Student: The target is the addiction module toxin RelE from Lactobacillaceae: MQVEFYERGCKPFFKKHRRQQNDVEAMIRAAITREVATGMTKVKLATKKRVAGQSIYEFRLNLGKLGSARLAFTVDQDHATVYFISSHFQKATFSHEFGQVVTEIERR

The starting antibody Fv, numbered sequentially along each chain, is: VH: EVQLVQSGAEVKKPGASVKVSCKASGYTFTDATYHWVRQAPGQGLEWIGGIDPKRGITIYRRKFQGRVTMTADTSTSTVYMELSSLRSEDTAVYYCARWYGPALDYWGQGTLVTVSS VL: DVQVTQSPSSLSASVGDRVTITCRSSQSFLANILKNYLSWYLHKPGKAPQLLIYEGSNRASGVPDRFSGSGSGTDFTLTISSLQPEDFATYYCMQIGESLITFGQGTKVEIK

Computed backbone of the complex, before any changes:
Amino acid sequence: MQVEFYERGCKPFFKKHRRQQNDVEAMIRAAITREVATGMTKVKLATKKRVAGQSIYEFRLNLGKLGSARLAFTVDQDHATVYFISSHFQKATFSHEFGQVVTEIERR
Amino acid sequence: EVQLVQSGAEVKKPGASVKVSCKASGYTFTDATYHWVRQAPGQGLEWIGGIDPKRGITIYRRKFQGRVTMTADTSTSTVYMELSSLRSEDTAVYYCARWYGPALDYWGQGTLVTVSS
Amino acid sequence: DVQVTQSPSSLSASVGDRVTITCRSSQSFLANILKNYLSWYLHKPGKAPQLLIYEGSNRASGVPDRFSGSGSGTDFTLTISSLQPEDFATYYCMQIGESLITFGQGTKVEIK
């Protein structure tokens, strides 16, 4: 599974975890690949809006010693784009913050 | 009663293609993903790829990228795997299996594909 | 490059023996999550593979309790506490990792 990270939505999170960024990216790739392979049963729609014609999914990921994160992503064939990563695990807070990112994407 | 019923054995020449079907019954077809696994004579199990019929997403093992196509027909609850540019080393029993819940819990009966010159 | 290595490749045992099969992943950076994506299968010639254990240690429906899974990190074990005649088969572990679904090479359990 090819995974890209949208800089605007992911950069703040990776700045907090600069030393572990490669490991975190590998964990995210593996988690998305597993969700796609297993039928996306642990993910939910992050918003009713679409990005580039694709549904946006969100889920919480356990990063081990680094704690947990919640992320929003799209899948098109074997390619995924992560649009937002946050340490804020509560869905309402995450949905609000990600809603701002979606609005910025749509204005571009 | 969950069932996965595969199409019958195939004999092919090198360079040809084969398309194997797997018909699901006994559950909601789109609630699972479907995976193809093969076993060549004297070898272990090898995962080929998978399909999510609900979302139209496919994943292939890199080794098979460019030679394999997986499709699904929700109206018949059937998944297909087509393997092209066949070689003698593609001779194997091909299984479909569903991923429902945490693992590959139900498997088809297998389809022998023989590639001989 | 992901490798899933089973040990041993084959073994001979008698009915009633305790059998232990190990499965090791080369993906050490996934050590804290690999258990959630590890399963064990039984395969007999002419039959479809059968799920035994999922998520490292949970028995699938209808699987006798002589089968148990254990382990953590990158090292996992299938144990058959008292081998029965129907248990002579080839056993595979399977992982989902960064390189997608990977089976171990298999462990053939033969009657002595």

Tutor: Nothing here comes from an assay, and all structures and effects on binding are a model's predictions.

Student: Heavy Trp99 in CDR-H3 rests against target Thr38. Briefly, what does swapping heavy Trp99 to Tyr do to binding?

Tutor: It impairs predicted binding. Tyrosine still meets target Thr38, but light Phe29 and Leu30 lose their contacts with target Ala26 and Ala30, while light Glu98 picks up the latter. The smaller ring may change how the whole antibody sits.

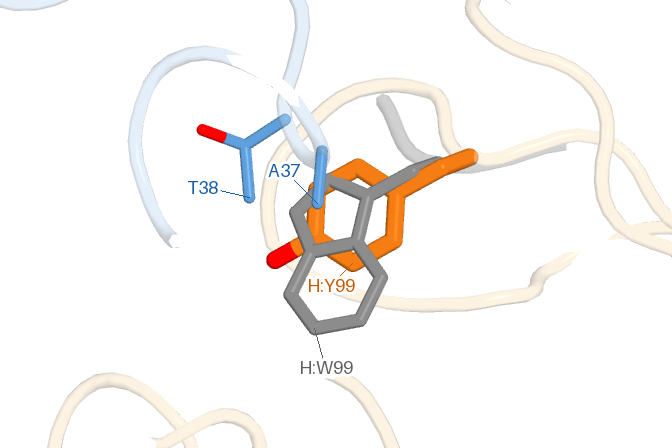
Heavy Trp99 to Tyr beside target Ala37 and Thr38, with the old side chain gray, the new one orange and the target blue. Only one of the repeated predictions is pictured each time, with dashes for its possible hydrogen bonds; the text goes by what most predictions agree on, which may be fewer bonds.

Student: Heavy Gly56 in CDR-H2 grazes target Gln77, and light Glu98 in CDR-L3 skims target Ala26, Arg29 and Ala30. Do heavy Gly56 to Thr and light Glu98 to Lys undermine what the parent sequence does well?

Tutor: Yes, the prediction is far worse, with no reliable placement of the antibody. Lysine might repel target Arg29, or threonine might strain a loop that needs glycine's flexibility, but the pair cannot separate these ideas.

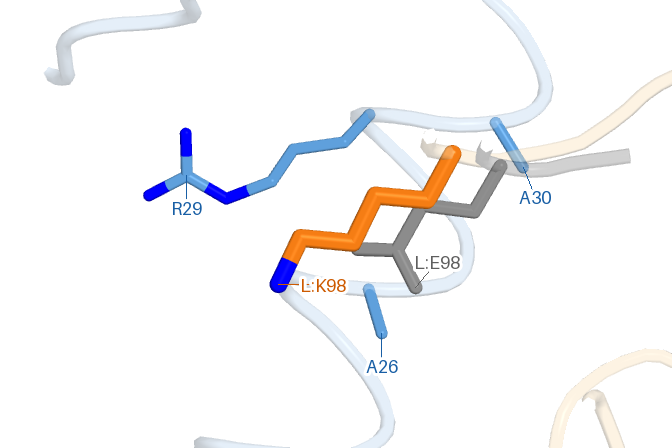
Light Glu98 to Lys, with target Ala26, Arg29 and Ala30.

Student: Heavy Arg55 in CDR-H2 hydrogen-bonds to the backbone of target Gly39 and lies against Met40, while light Asn32 in CDR-L1 brushes target Gly64. Could heavy Arg55 to Trp with light Asn32 to Leu give a tighter hold?

Tutor: No, a much looser hold is expected, and the binding geometry is uncertain. A rigid indole may be unable to reach the backbone as the flexible arginine does, though the light swap could contribute too.

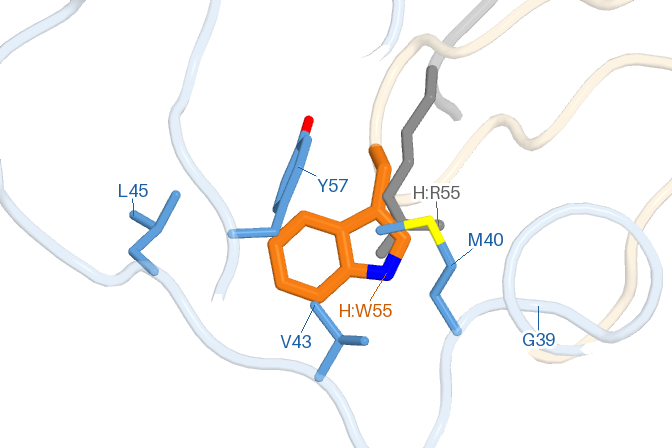
Heavy Arg55 to Trp among target Gly39, Met40, Val43, Leu45 and Tyr57.

Student: Heavy Thr58 in CDR-H2 hydrogen-bonds to target Gln77. What is the effect of heavy Thr58 to Gln together with heavy Trp99 to Tyr?

Tutor: Computed binding is impaired, and no dependable structure emerges. The tyrosine is already unfavorable alone, so this says little about the glutamine.

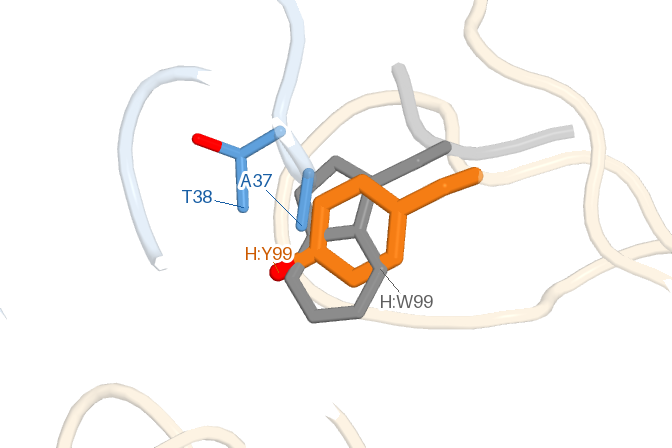
Heavy Trp99 to Tyr, with target Ala37 and Thr38.

Student: Do heavy Arg55 to Tyr and heavy Trp99 to Leu, which replace the side chains on target Gly39, Met40 and Thr38, undermine the parent sequence?

Tutor: Yes, severely, according to the prediction, which settles on no clear arrangement. Changing two contacts with one short stretch of the target plausibly leaves too little to anchor the heavy chain.

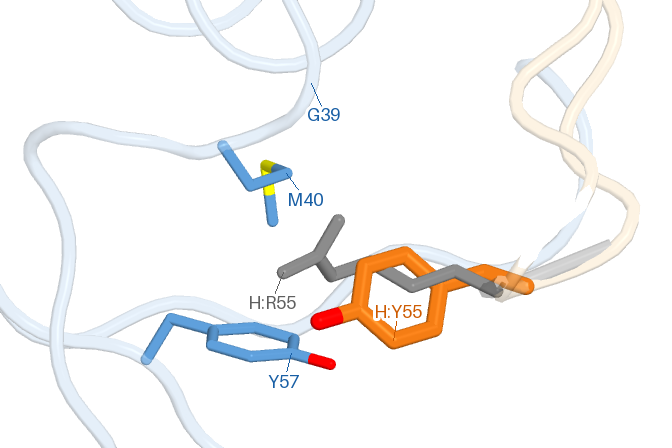
Heavy Arg55 to Tyr, laid onto the parent's pose near target Gly39, Met40 and Tyr57.

Student: In CDR-L1, light Leu30 sits on target Ala30, and light Ile33 just reaches target Arg34. Could light Leu30 to His and light Ile33 to Val tighten the hold?

Tutor: No, the modelled hold stays similar, so the parent sequence is kept. Histidine contacts target Met27 instead, and valine still only grazes target Arg34. Light Ile96 gains a backbone hydrogen bond to that arginine, and light Glu98 meets target Ala30, suggesting that this region can trade contacts.

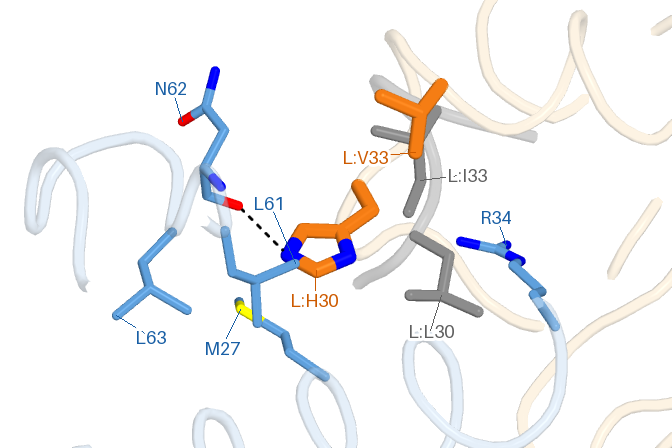
Light Leu30 to His and Ile33 to Val near target Met27, Arg34 and Leu61 through Leu63, with the parent laid onto the new pose.

Student: Back at the contact with target Thr38, how does heavy Trp99 to His affect binding?

Tutor: It is predicted to impair it. Histidine keeps that contact, but heavy Thr33 no longer presses on target Ala37, nor heavy Ile57 on target Val36. As with tyrosine, the losses appear elsewhere, so tryptophan's bulk may support the surrounding fit.

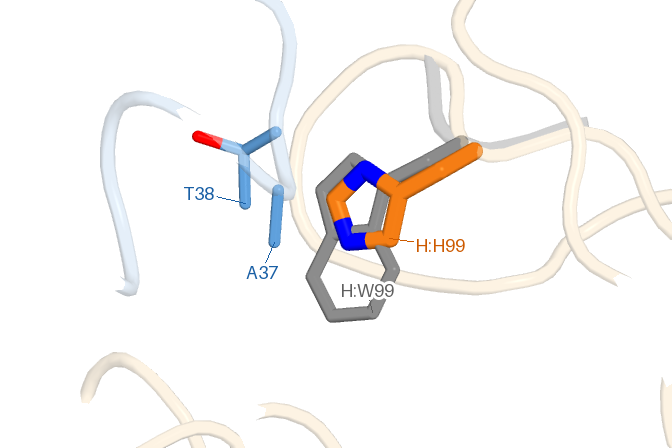
Heavy Trp99 to His beside target Ala37 and Thr38.

Student: Take heavy Trp99 to Asn, at target Thr38, with light Glu98 to Leu, near target Ala26, Arg29 and Ala30. Does that undermine the parent sequence?

Tutor: Yes, computed binding is far poorer, and the pose is unresolved. Asparagine lacks the broad ring, and leucine removes a negative charge near target Arg29. Either could matter.

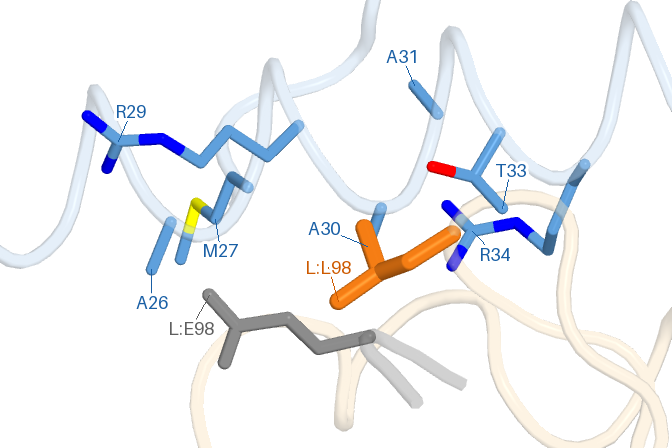
Light Glu98 to Leu, laid onto the parent's pose by target residues including Ala26, Arg29, Ala30 and Thr33.

Student: Could heavy Trp99 to Ser and light Leu30 to Ile, changing the contacts with target Thr38 and Ala30, give a firmer hold?

Tutor: No, the predicted hold is looser. Serine scarcely reaches target Ala37 and Thr38, and isoleucine only brushes target Arg34. Heavy Thr33 and Ile57 lose the same packing as with heavy His99, which again fits a need for bulk, although both swaps may play a part.

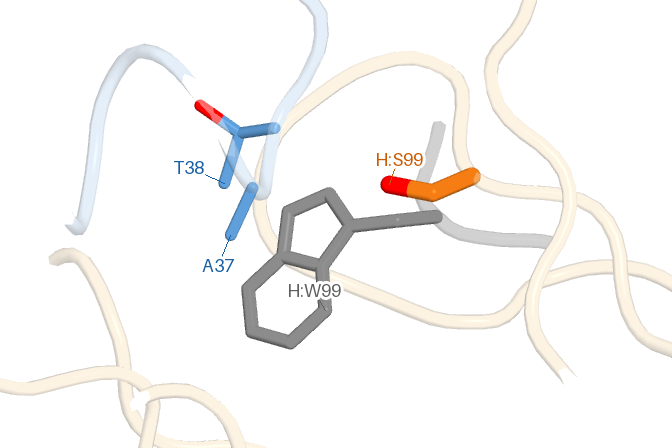
Heavy Trp99 to Ser beside target Ala37 and Thr38.

Student: Light Tyr37 in CDR-L1 leans on target Arg34. What about light Tyr37 to His plus heavy Arg55 to Tyr, at target Gly39 and Met40?

Tutor: That greatly impairs modelled binding and leaves no trustworthy contacts to inspect. Losing the heavy arginine is a recurring suspect, but the smaller light-chain ring may also cover target Arg34 less well.

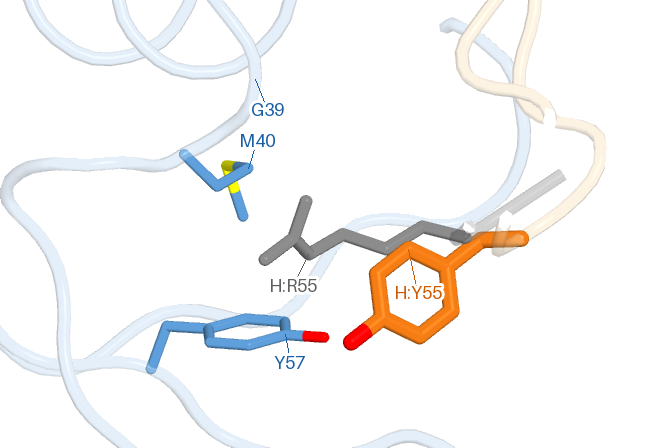
Heavy Arg55 to Tyr, superimposed on the parent's pose with target Gly39, Met40 and Tyr57.

Student: Heavy Ile57 in CDR-H2 nestles against target Val36 and Val75. Does heavy Ile57 to Leu, with light Glu98 to Lys near target Arg29, undermine the existing fit?

Tutor: Yes, the predicted loss is large, with no convincing pose. Every variant replacing light Glu98 fares far worse, which hints that its charge matters, but each carries another swap. Here leucine's different branching might also suit the target valines poorly.

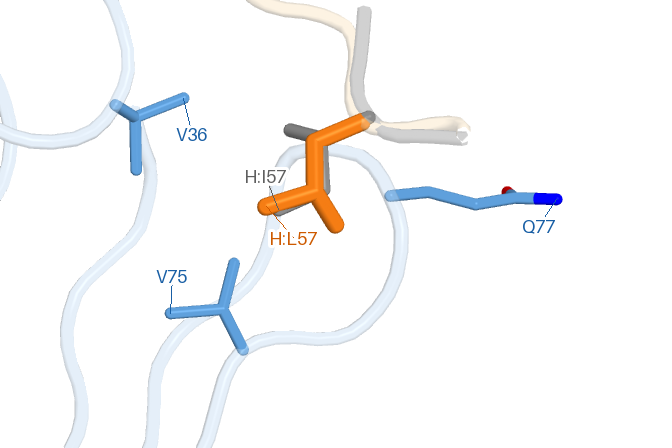
Heavy Ile57 to Leu, with target Val36, Val75 and Gln77.

Student: Could heavy Thr58 to Tyr and light Ile33 to Leu tighten the hold? The threonine hydrogen-bonds to target Gln77, and the isoleucine grazes target Arg34.

Tutor: Yes, a tighter hold is predicted, and this variant becomes the parent sequence. Heavy Tyr58 also hydrogen-bonds to target Gln77, adds a bond between their backbones, and lies against target Gln77 and Asp78. Light Leu33 and Leu30 both meet target Met27, heavy Trp99 reaches target Ala37, and light Tyr37 reaches target Ala30. The broad ring probably covers the target loop better, and leucine suits a nonpolar methionine, but neither swap can take the credit alone.

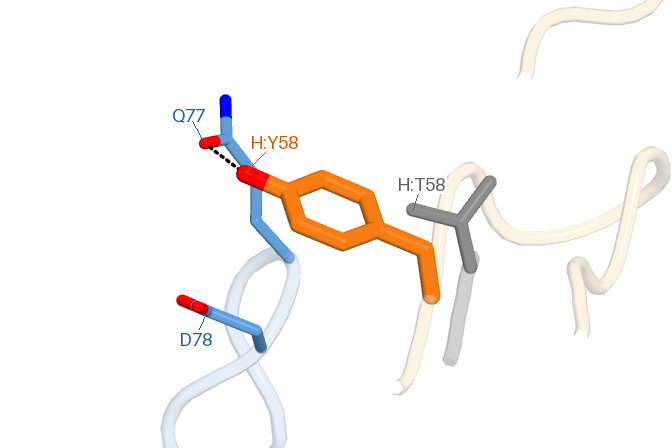
Heavy Thr58 to Tyr beside target Gln77 and Asp78.

Student: Heavy Arg55 still engages target Gly39 and Met40. What does heavy Arg55 to Trp do by itself?

Tutor: It sharply impairs predicted binding. Tryptophan rests on target Met40 and Tyr57, but the bond to the target Gly39 backbone disappears. Heavy Trp99, light Leu33 and light Tyr37 lose their new contacts, although light Phe29 gains target Met27. Aromatic packing apparently cannot replace arginine's polar anchor.

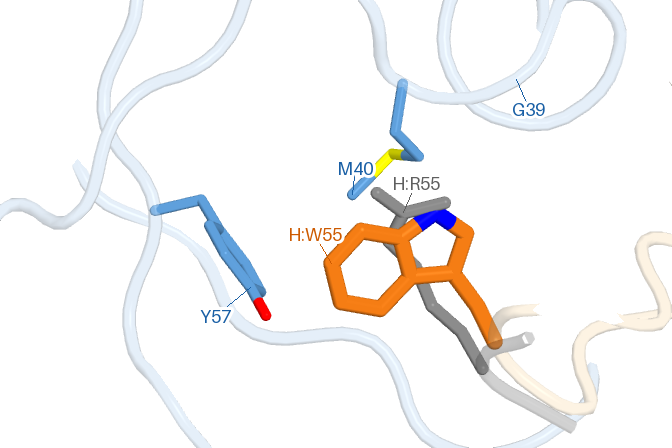
Heavy Arg55 to Trp, with target Gly39, Met40 and Tyr57.

Student: Does heavy Arg55 to Tyr at that same site undermine the parent sequence when paired with heavy Tyr58 to Thr, which takes the ring off target Gln77 and Asp78?

Tutor: Yes, binding is expected to be far weaker, and the geometry is unclear. The variant probably gives up both the arginine's hydrogen bond and the coverage of that target loop.

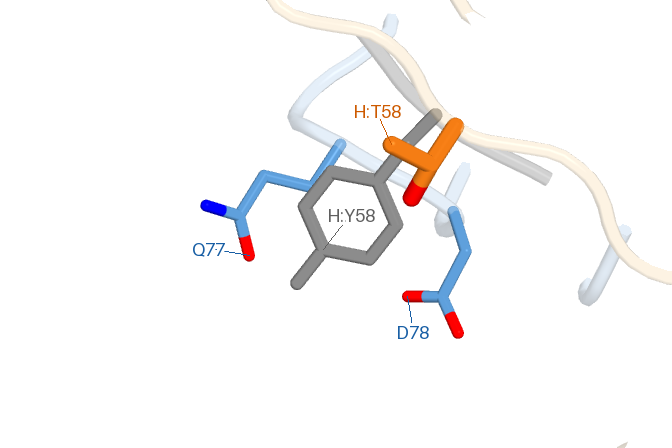
Heavy Tyr58 to Thr beside target Gln77 and Asp78.

Student: Heavy Asp52 in CDR-H2 makes only glancing contact with target Gly39 and Met40. Could heavy Asp52 to Leu give a tighter hold?

Tutor: No, the computed hold is looser. Leucine does press against both residues, but heavy Arg55 trades its bond to target Gly39 for bonding and packing with target Tyr57. Heavy Trp99 also loses target Ala37, and light Leu33 loses target Met27. The aspartate may help aim the arginine at the backbone.

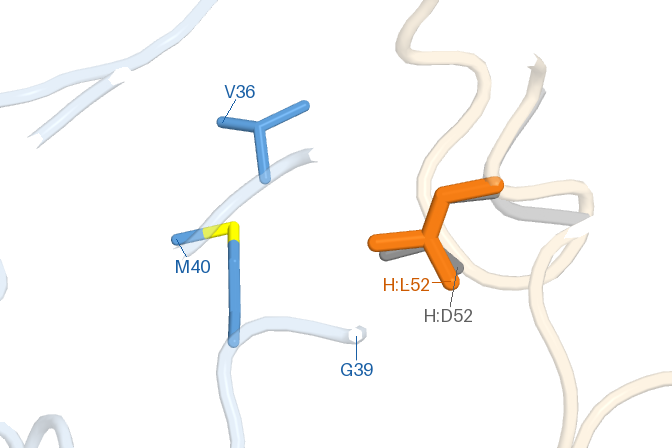
Heavy Asp52 to Leu, with target Val36, Gly39 and Met40.

Student: Light Asn36 in CDR-L1 has a backbone hydrogen bond to target Arg34, and light Glu55 in CDR-L2 forms salt bridges with target Arg34 and Lys42. How do light Asn36 to Phe and light Glu55 to Thr affect binding?

Tutor: They impair it in the prediction. Phenylalanine lies against target Lys42 without that hydrogen bond, and threonine makes no lasting contact. Packing elsewhere shifts as it does with heavy Trp55. Leaving two positive target residues without their acidic partner is a likely cost, though the swaps are not separated.

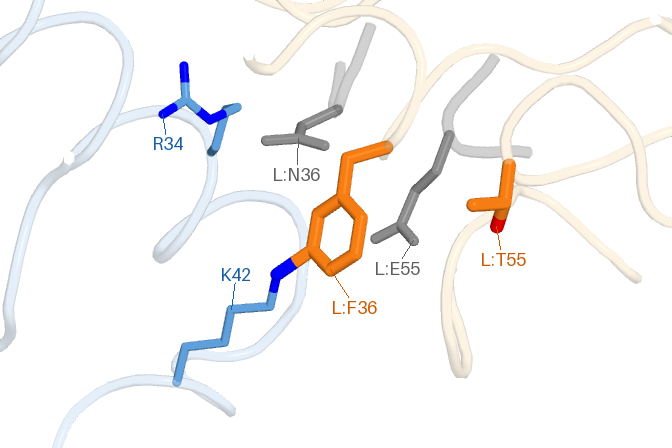
Light Asn36 to Phe and Glu55 to Thr, with target Arg34 and Lys42.

Student: Light Leu100 in CDR-L3 now only skims target Thr33. Does light Leu100 to Glu undermine what the parent sequence does well?

Tutor: No, it builds on it, improving predicted binding, and the swap is kept. Glutamate also only skims target Thr33, and heavy Trp99 loses its packing with target Ala37, so the contacts do not explain the gain.

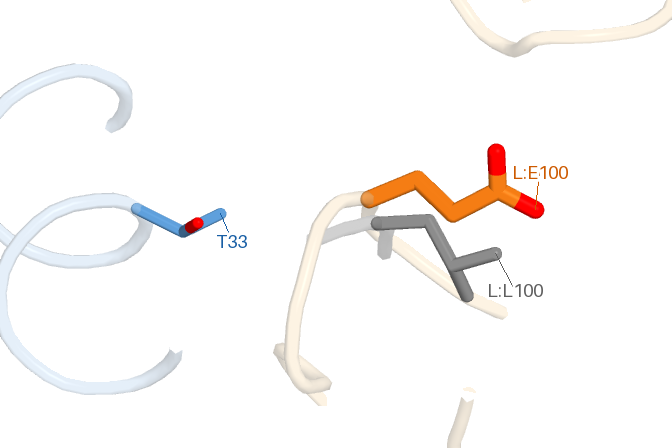
Light Leu100 to Glu beside target Thr33.

Student: Which design comes out best overall?

Tutor: The one carrying heavy Thr58 to Tyr, light Ile33 to Leu and light Leu100 to Glu, which is predicted to bind far better than the start: VH: EVQLVQSGAEVKKPGASVKVSCKASGYTFTDATYHWVRQAPGQGLEWIGGIDPKRGIYIYRRKFQGRVTMTADTSTSTVYMELSSLRSEDTAVYYCARWYGPALDYWGQGTLVTVSS VL: DVQVTQSPSSLSASVGDRVTITCRSSQSFLANLLKNYLSWYLHKPGKAPQLLIYEGSNRASGVPDRFSGSGSGTDFTLTISSLQPEDFATYYCMQIGESEITFGQGTKVEIK

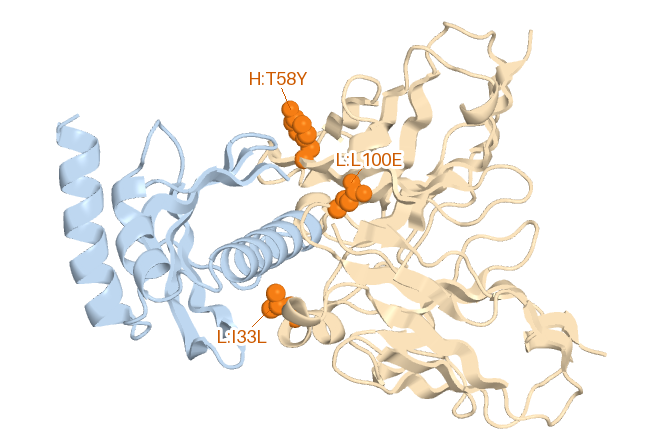
The final complex, with the target pale blue, the antibody pale orange and the changed side chains as orange spheres.

Student: So what does this target want from a binder?

Tutor: The predictions favor hydrogen bonds to its backbone, from heavy Thr33 and His35 to target Ala37 and from heavy Arg55 to target Gly39, with acidic heavy Asp52 as a likely support. They favor bulky heavy Trp99 on target Thr38, and the best design places nonpolar heavy Ile57 on target Val36 and Val75 and aromatic heavy Tyr58 on target Gln77 and Asp78.

On the light chain, the favored design sets nonpolar Phe29, Leu30 and Leu33 along the target helix around Met27, with some latitude at the latter two positions, and light Tyr37 against target Arg34. Glutamate is preferred over leucine at light position 100, and paired swaps suggest keeping light Glu55 and Glu98 near the target's positive residues.

The predictions argue against shrinking heavy Trp99, replacing heavy Arg55 with an aromatic ring, putting lysine near target Arg29, or trading polar contacts for extra hydrophobic packing.